Swapping side chains in a nanobody against a zinc-ribbon domain-containing protein

The target is a zinc-ribbon domain-containing protein from Actinomycetes, or possibly one domain of it: MTTTIRIPQAIAAPVELSSHTTSEGTVVWLRCGCGRLRMVFTPDSPADRPTTAGGRTRGCPYCG

The starting nanobody, numbered sequentially along its chain: EVQLVESGGGLVQPGRSLTLSCAASGFTVSNGYLGWYRQAPGKQRELVAAIFKSHTDNADSVKGRFTISRDNAKNSIYLQMNSLRPEDTALYYCAAYLIRRDPIRSYWGQGTQVTVSS

The two are predicted to dock like this:
Amino acid sequence: MTTTIRIPQAIAAPVELSSHTTSEGTVVWLRCGCGRLRMVFTPDSPADRPTTAGGRTRGCPYCG
Amino acid sequence: EVQLVESGGGLVQPGRSLTLSCAASGFTVSNGYLGWYRQAPGKQRELVAAIFKSHTDNADSVKGRFTISRDNAKNSIYLQMNSLRPEDTALYYCAAYLIRRDPIRSYWGQGTQVTVSS
């Protein structure tokens, strides 16, 4: 019984390292499956757009 | 008010090392997301290394040669640059991403020049 197969080249989903909720939104610090250290701020207001920081890997489906 | 002041740049020969320092004031570096960026003439600014708590990341072009670190007692971050190459020549900036307003704001130093040349 094996479940594995070919995902390995697929980039794993990001892993949350920490999060912090403020009065205006939530900051999440994460390690992308491609290895990048990233930060994402998601405002509570639906009218505002998230802000991100960190490096990018060309071709990565999550940070590229 | 937030300030970041870089130092340690200079002219060095290929293959040598330099250590850049970034002294922060107006916030505590121990919980911040901070990084080193560089910009060569005519090119876009690029991330070189980042640090958050115990986690670090390096751009592929400098992996194995550059190391970011933080000294919480001096409220500073550093970039150890080994095996320098001419293509590392650039203005190096320290930056921090802090929650001050909505959205998150970035703060930048004035930069320190690194020139790698024979």

Every structure and binding effect described here is a computational prediction, not a measurement.

1. What would you expect Y33V to do to the strength of binding? It is predicted to weaken it greatly. The binder's Tyr33, in CDR1, lies against the target's Trp29, Leu37, Arg38, Met39 and Ala53 and hydrogen-bonds to the Leu37 backbone. With valine, no reliable binding arrangement emerges, probably because so short a side chain cannot span that largely nonpolar patch. The starting design remains the incumbent, the best so far.

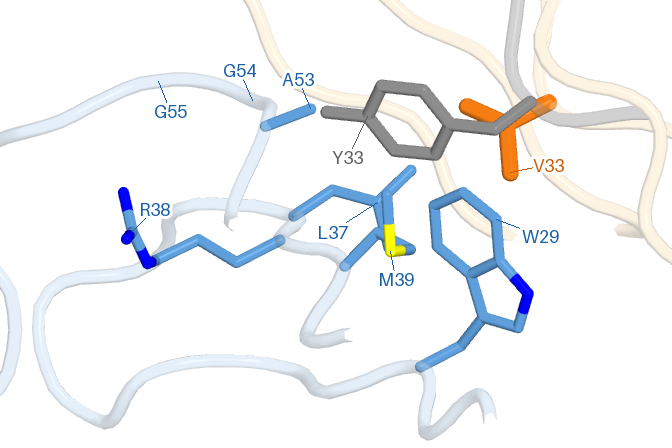
Y33V beside target Trp29, Leu37 and Met39, with the old side chain in gray, the new one in orange and target residues in blue. In every panel, a dashed line is a polar contact in that particular model; a bond that most other predictions lack is treated as absent in the text.

2. Is the Y33H variant a stronger binder than the incumbent? No, it is predicted to be far weaker, and its placement on the target is uncertain. Histidine keeps a ring at this CDR1 position, but a smaller and more polar one, which seems a poor partner for the target's Trp29, Leu37 and Met39.

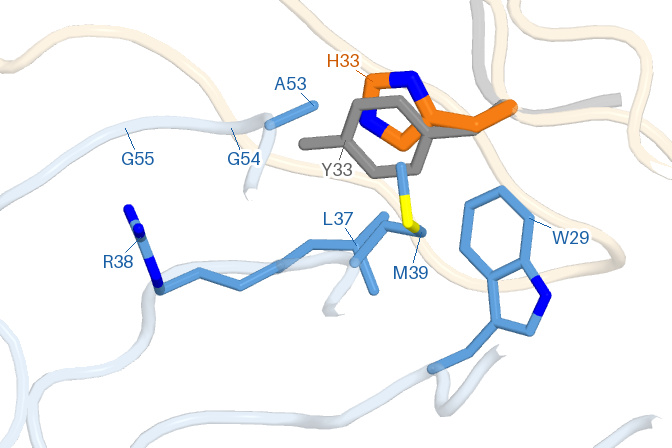
Y33H with target Trp29, Leu37, Met39 and Ala53.

3. What happens to binding when the binder carries F52I? Predicted binding deteriorates. The binder's Phe52, in CDR2, rests on the target's Ser18 and Trp29. Isoleucine keeps Trp29 but trades Ser18 for Leu37, and elsewhere the binder's Ile99 leaves target Thr22. A branched chain may cover this surface less well than a flat ring, so phenylalanine stays.

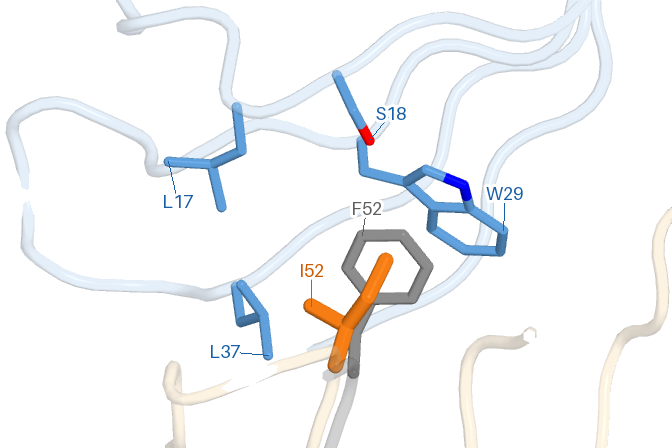
F52I among target Leu17, Ser18, Trp29 and Leu37.

4. Does the F52M variant gain or lose affinity for the target? It loses predicted affinity. Methionine is hydrophobic and flexible, but it offers no aromatic face to the target's Trp29, which may be what counts. The variant cannot be placed with confidence, so its own contacts are unknown.

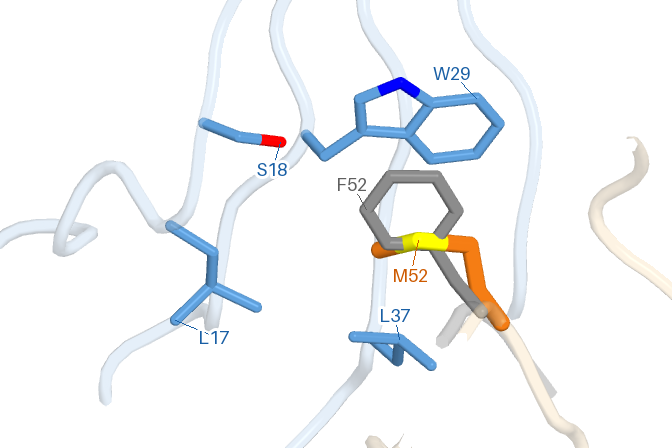
F52M beside target Ser18, Trp29 and Leu37.

5. Does the D57L variant retain less affinity than the incumbent? Yes, it is computed to retain far less. The binder's Asp57, in CDR2, touches the target's Arg36 and Leu37, making a salt bridge to the first and a hydrogen bond to the backbone of the second. Leucine has a similar shape, but its side chain can make neither bond, a likely reason that no dependable complex appears.

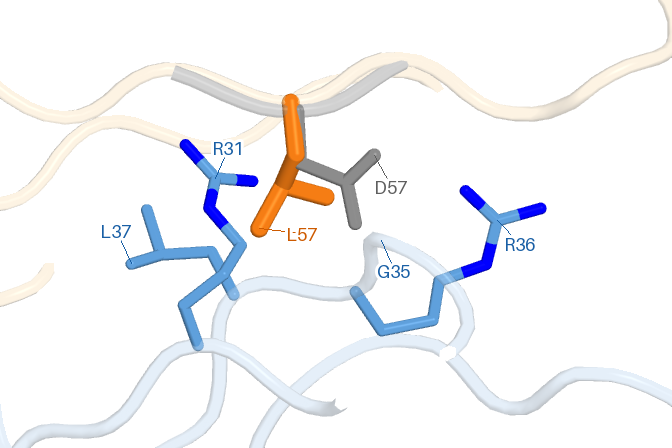
D57L overlaid on the earlier design's pose, with target Arg31, Arg36 and Leu37.

6. In which direction, if any, does binding move with A50V? Upward: predicted binding improves, and this variant becomes the incumbent. The binder's Ala50, in CDR2, only grazes the target's Leu37, whereas valine sits against it, its two extra carbons plausibly filling a small hydrophobic gap. Shifts elsewhere may contribute: binder Tyr33 gains a hydrogen bond to the backbone of target Gly54, and binder Asp102 is no longer close to the similarly charged target Glu24.

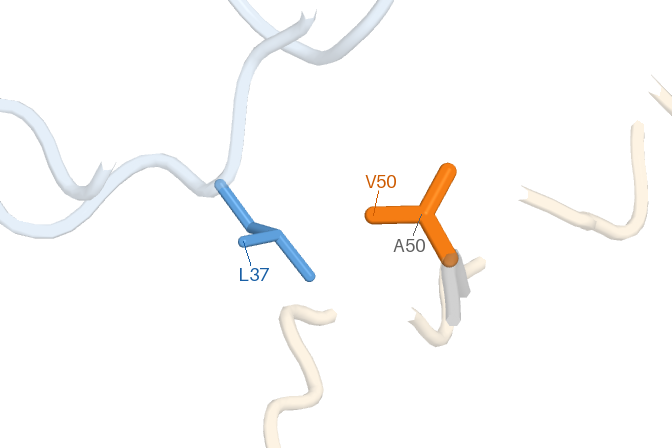
A50V next to target Leu37.

7. What, if anything, would you expect D57P to do to binding? It is predicted to weaken it severely, leaving no well-defined complex. Proline removes the carboxylate that engages the target's Arg36 and the Leu37 backbone. Its ring may also strain CDR2, although leucine has already fared badly here without any such constraint.

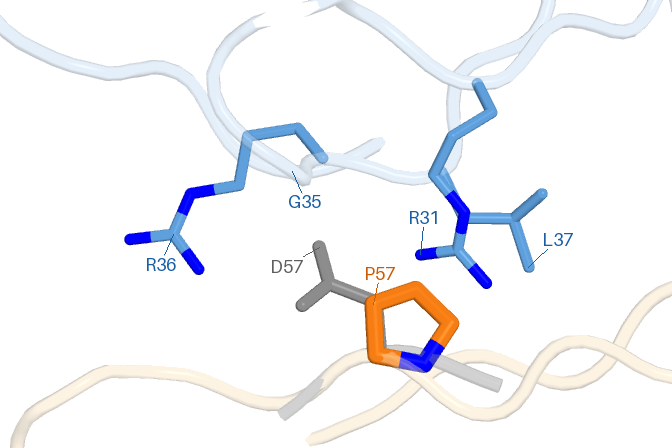
D57P overlaid on the earlier design's pose, near target Gly35, Arg36 and Leu37.

8. Is the F52L variant a stronger binder than the incumbent? No, its modelled binding is much weaker. In the incumbent, the binder's Phe52 now reaches the target's Leu17 and Leu37 as well as Ser18 and Trp29. Leucine yields no trustworthy placement, again suggesting that hydrophobicity alone cannot stand in for the ring.

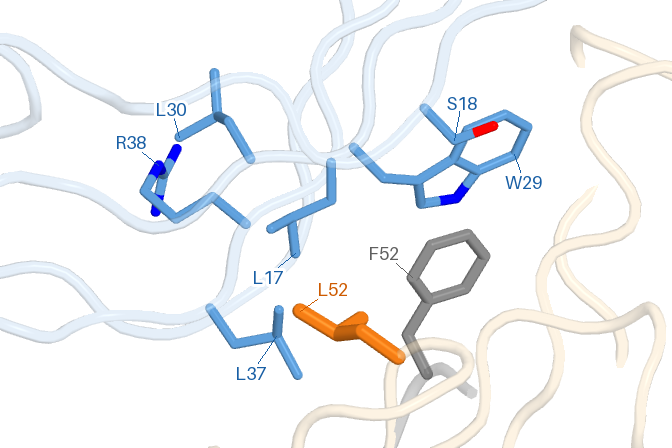
F52L set on the earlier design's pose, with target Leu17, Ser18, Trp29 and Leu37.

9. What happens to binding when the binder carries H55V? It is expected to deteriorate sharply. The binder's His55, in CDR2, lies against the target's Leu17 and Leu37. Two leucines might seem to invite valine, yet this variant finds no settled position. Perhaps it lacks the reach or flat shape of histidine.

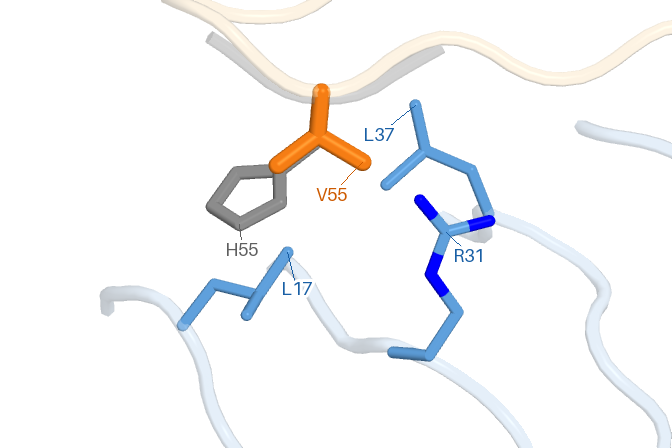
H55V set on the earlier design's pose, with target Leu17, Arg31 and Leu37.

10. Does the F52Y variant gain or lose affinity? It is predicted to lose affinity. Tyrosine keeps the ring against the target's Leu17, Trp29 and Leu37 and turns the Ser18 contact into a hydrogen bond, while binder Pro103 comes to touch target Glu24. These contacts do not explain the loss; possibly the hydroxyl costs more to accommodate than its bond repays.

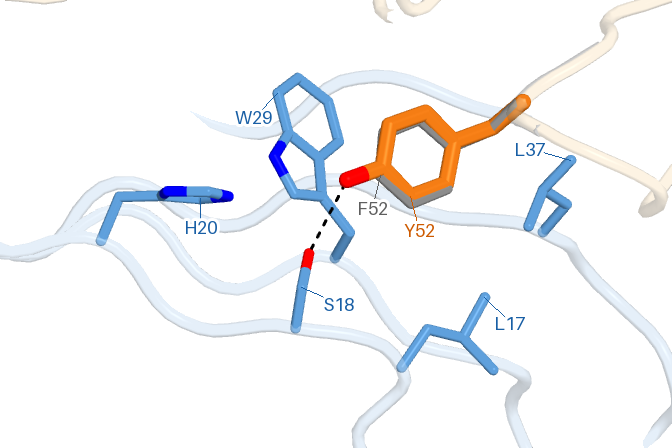
F52Y among target Leu17, Ser18, His20, Trp29 and Leu37.

11. Does the F52T variant retain less affinity than the incumbent? Yes, far less by prediction, and where it would sit is unclear. Threonine is small and polar, so it presumably leaves bare much of the surface that the binder's Phe52 covers on the target's Leu17, Trp29 and Leu37.

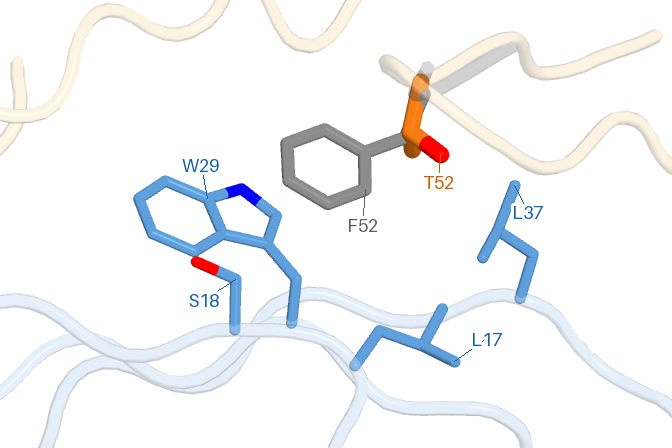
F52T overlaid on the earlier design's pose, with target Leu17, Ser18, Trp29 and Leu37.

12. Which way, if at all, does binding move with D102G? Upward: computed binding improves, and the swap joins A50V in the incumbent. The binder's Asp102, in CDR3, touches and hydrogen-bonds to target Ser23, while glycine merely brushes target Glu24 and Phe41. Elsewhere, binder Ile104 gains contact with target Thr51, binder Ile99 leaves target Trp29, and binder Lys63 nears the similarly charged target Arg36. This mixed picture offers no clear cause. Glycine may let the loop settle better, or removing an acid from the neighbourhood of Glu24 may help.

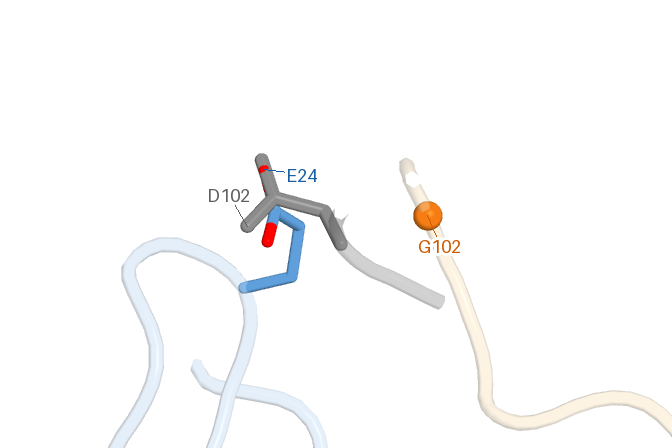
D102G near target Glu24, with the previous binder laid onto the new pose.

13. What would you expect of Y33E? It is predicted to weaken binding greatly. Glutamate touches and hydrogen-bonds to the target's Trp29, but gives up tyrosine's contacts with Leu37, Arg38, Met39 and Ala53, along with the backbone hydrogen bond. A charged group seems ill suited to a patch where a broad ring can lie.

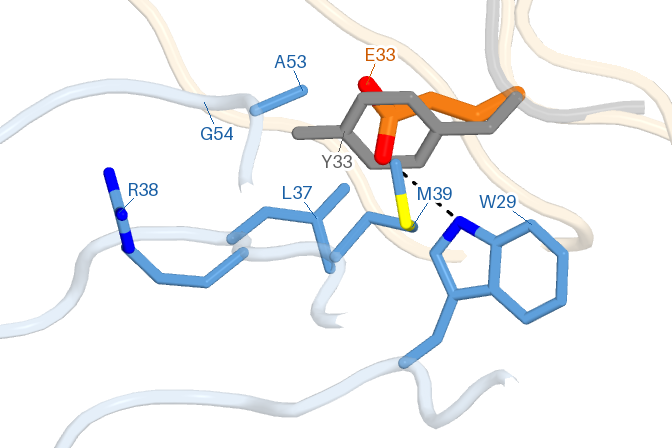
Y33E with target Trp29, Leu37, Arg38 and Met39.

14. Is the variant with both D57K and I104M a stronger binder than the incumbent? No, it is predicted to be far weaker, with no reliable bound arrangement. Lysine puts a positive charge where the binder's Asp57 pairs with target Arg36. Methionine replaces the binder's Ile104, in CDR3, which rests on target Met39, Phe41 and Thr51. Earlier swaps at position 57 make lysine the likelier cause, but this trial cannot separate the two.

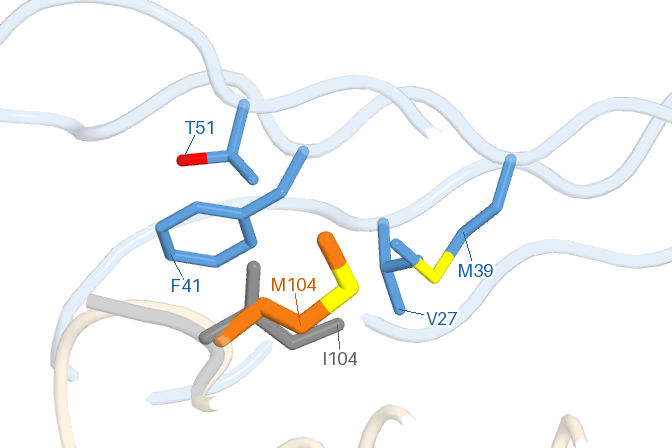
I104M overlaid on the earlier design's pose, with target Val27, Met39, Phe41 and Thr51.

15. What happens to binding when the binder carries Y33F and I104M together? Predicted binding improves, and both swaps enter the incumbent. The binder's Phe33 loses the hydrogen bond to the target's Leu37 backbone, but keeps the ring's other contacts and adds Gly54. Binder Met104 keeps target Met39, Phe41 and Thr51 and extends to Thr52, while binder Ile99 exchanges target Thr22 for Met39. Closer nonpolar packing could explain the gain, though this trial alone credits neither swap.

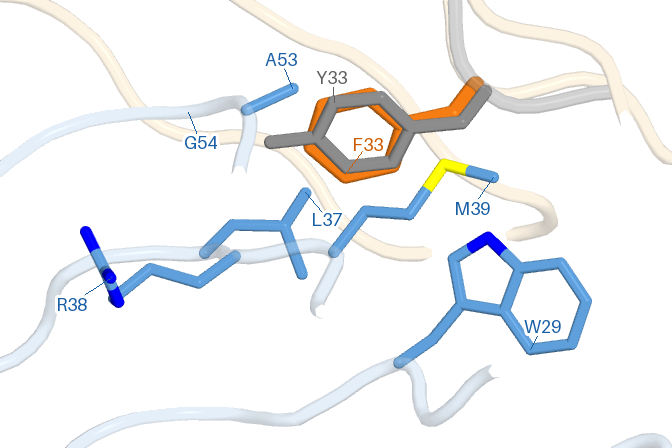
Y33F among target Trp29, Leu37, Met39, Ala53 and Gly54.

16. Does the variant with D57Y and Y97F gain or lose affinity? It loses a great deal of predicted affinity and cannot be positioned reliably. A bulky, neutral tyrosine cannot reproduce the salt bridge from binder Asp57 to target Arg36. The other swap takes the hydroxyl from the binder's Tyr97, in CDR3, which lies on target Met39 and Ala53. Suspicion falls on position 57, and the effect of Y97F alone stays unknown.

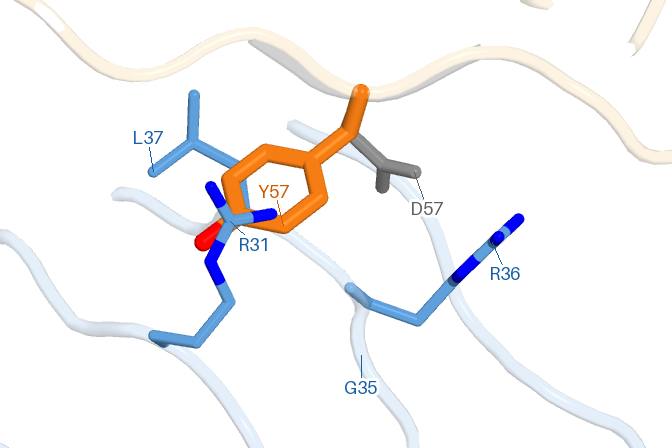
D57Y set on the earlier design's pose, with target Arg31, Arg36 and Leu37.

17. Does the F33Y variant retain less affinity than the incumbent? Yes, it is computed to retain less. Tyrosine restores the hydrogen bond to the target's Leu37 backbone and loses the contact with Gly54. Because the binder's Met104 stays in place, this trial isolates position 33 and favors phenylalanine. Burying the hydroxyl may cost more than the bond returns.

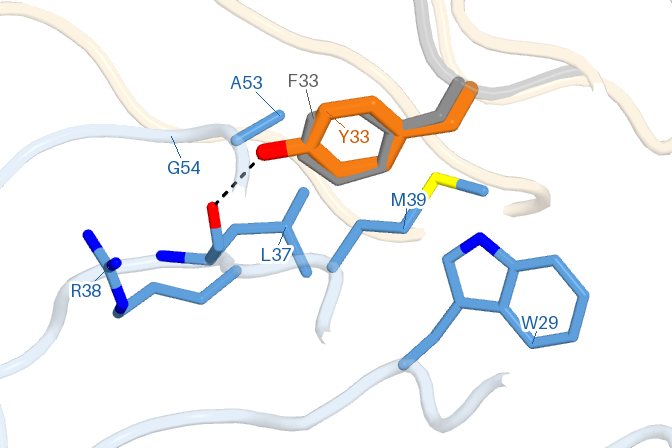
F33Y beside target Trp29, Leu37, Met39 and Gly54.

18. In which direction, if any, does H55Q move binding? Downward: modelled binding deteriorates steeply. Glutamine still touches the target's Leu17 and Leu37 and even adds a hydrogen bond to Arg31, while binder Met104 slips off target Thr52. The contacts hardly account for so large a loss, but together with the valine result it suggests that histidine's rigid ring matters.

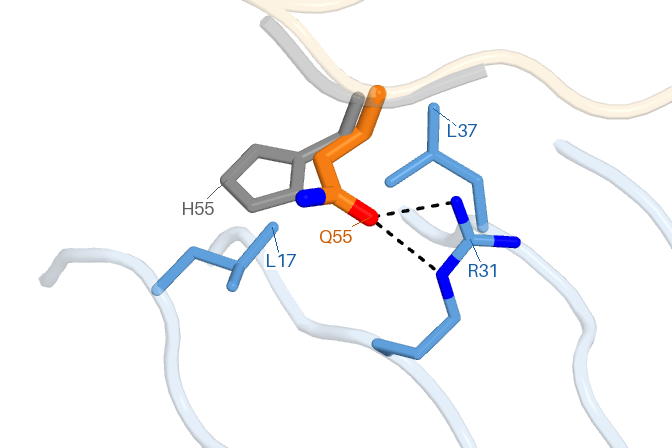
H55Q with target Leu17, Arg31 and Leu37.

19. What would you expect F33I to do to the strength of binding? It is predicted to weaken it greatly, so the incumbent stands. Isoleucine is nonpolar too, yet gives no convincing complex. Like valine, it probably lacks the breadth to stretch from the target's Trp29 and Leu37 across to Met39 and Ala53.

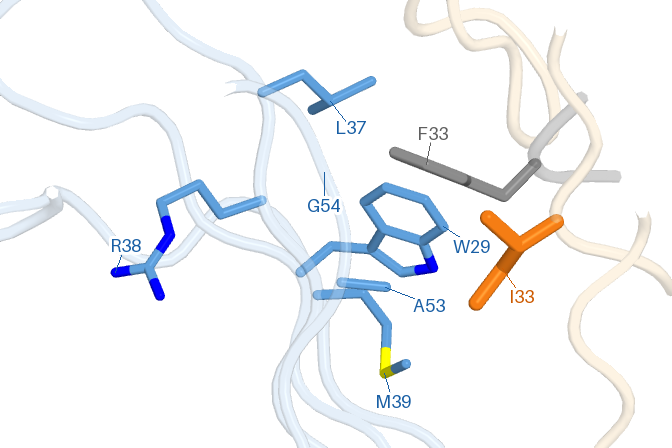
F33I among target Trp29, Leu37, Met39 and Ala53.

The best design overall carries A50V, D102G, Y33F and I104M, and is predicted to bind far better than the start: EVQLVESGGGLVQPGRSLTLSCAASGFTVSNGFLGWYRQAPGKQRELVAVIFKSHTDNADSVKGRFTISRDNAKNSIYLQMNSLRPEDTALYYCAAYLIRRGPMRSYWGQGTQVTVSS

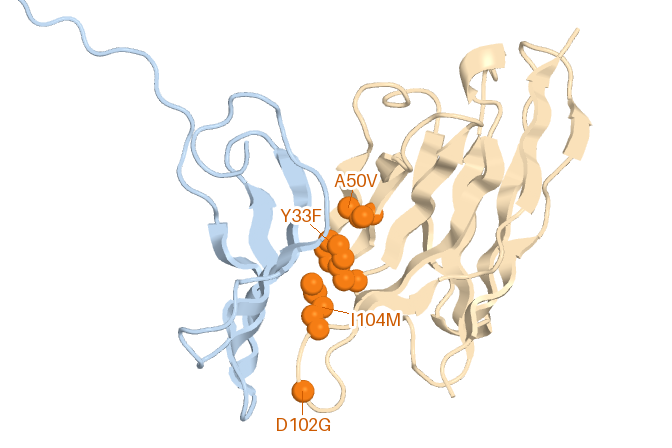
The whole final complex, with the target in pale blue, the binder in pale orange and the side chains that differ from the start as orange spheres.

What, then, does this target want from a binder? The predictions favor nonpolar cover for the target strands bearing Trp29, Leu37, Met39 and Phe41. Among the residues tried, phenylalanine does best at binder positions 33 and 52, histidine at 55, and valine at 50, against target Leu37. In the binder's CDR3, glycine is favored over aspartate at 102, while Tyr97, Ile99 and Met104 gather around target Met39, although none of those three is tested alone.

Beside that patch, the predictions favor negative charge facing the target's Arg36. The binder's Asp57 and framework Asp60 both form salt bridges to it, and every variant lacking Asp57 fares far worse. Backbone hydrogen bonds link binder Thr56 and Asn58 to target Arg31 and Arg36, respectively.

The predictions argue against removing that aspartate, against exchanging the binder's rings at 33, 52 and 55 for open chains, and against a small polar ring at 33. They also caution against valuing a hydrogen bond for its own sake: tyrosine at 33 or 52 and glutamine at 55 each add one, and each lowers predicted binding.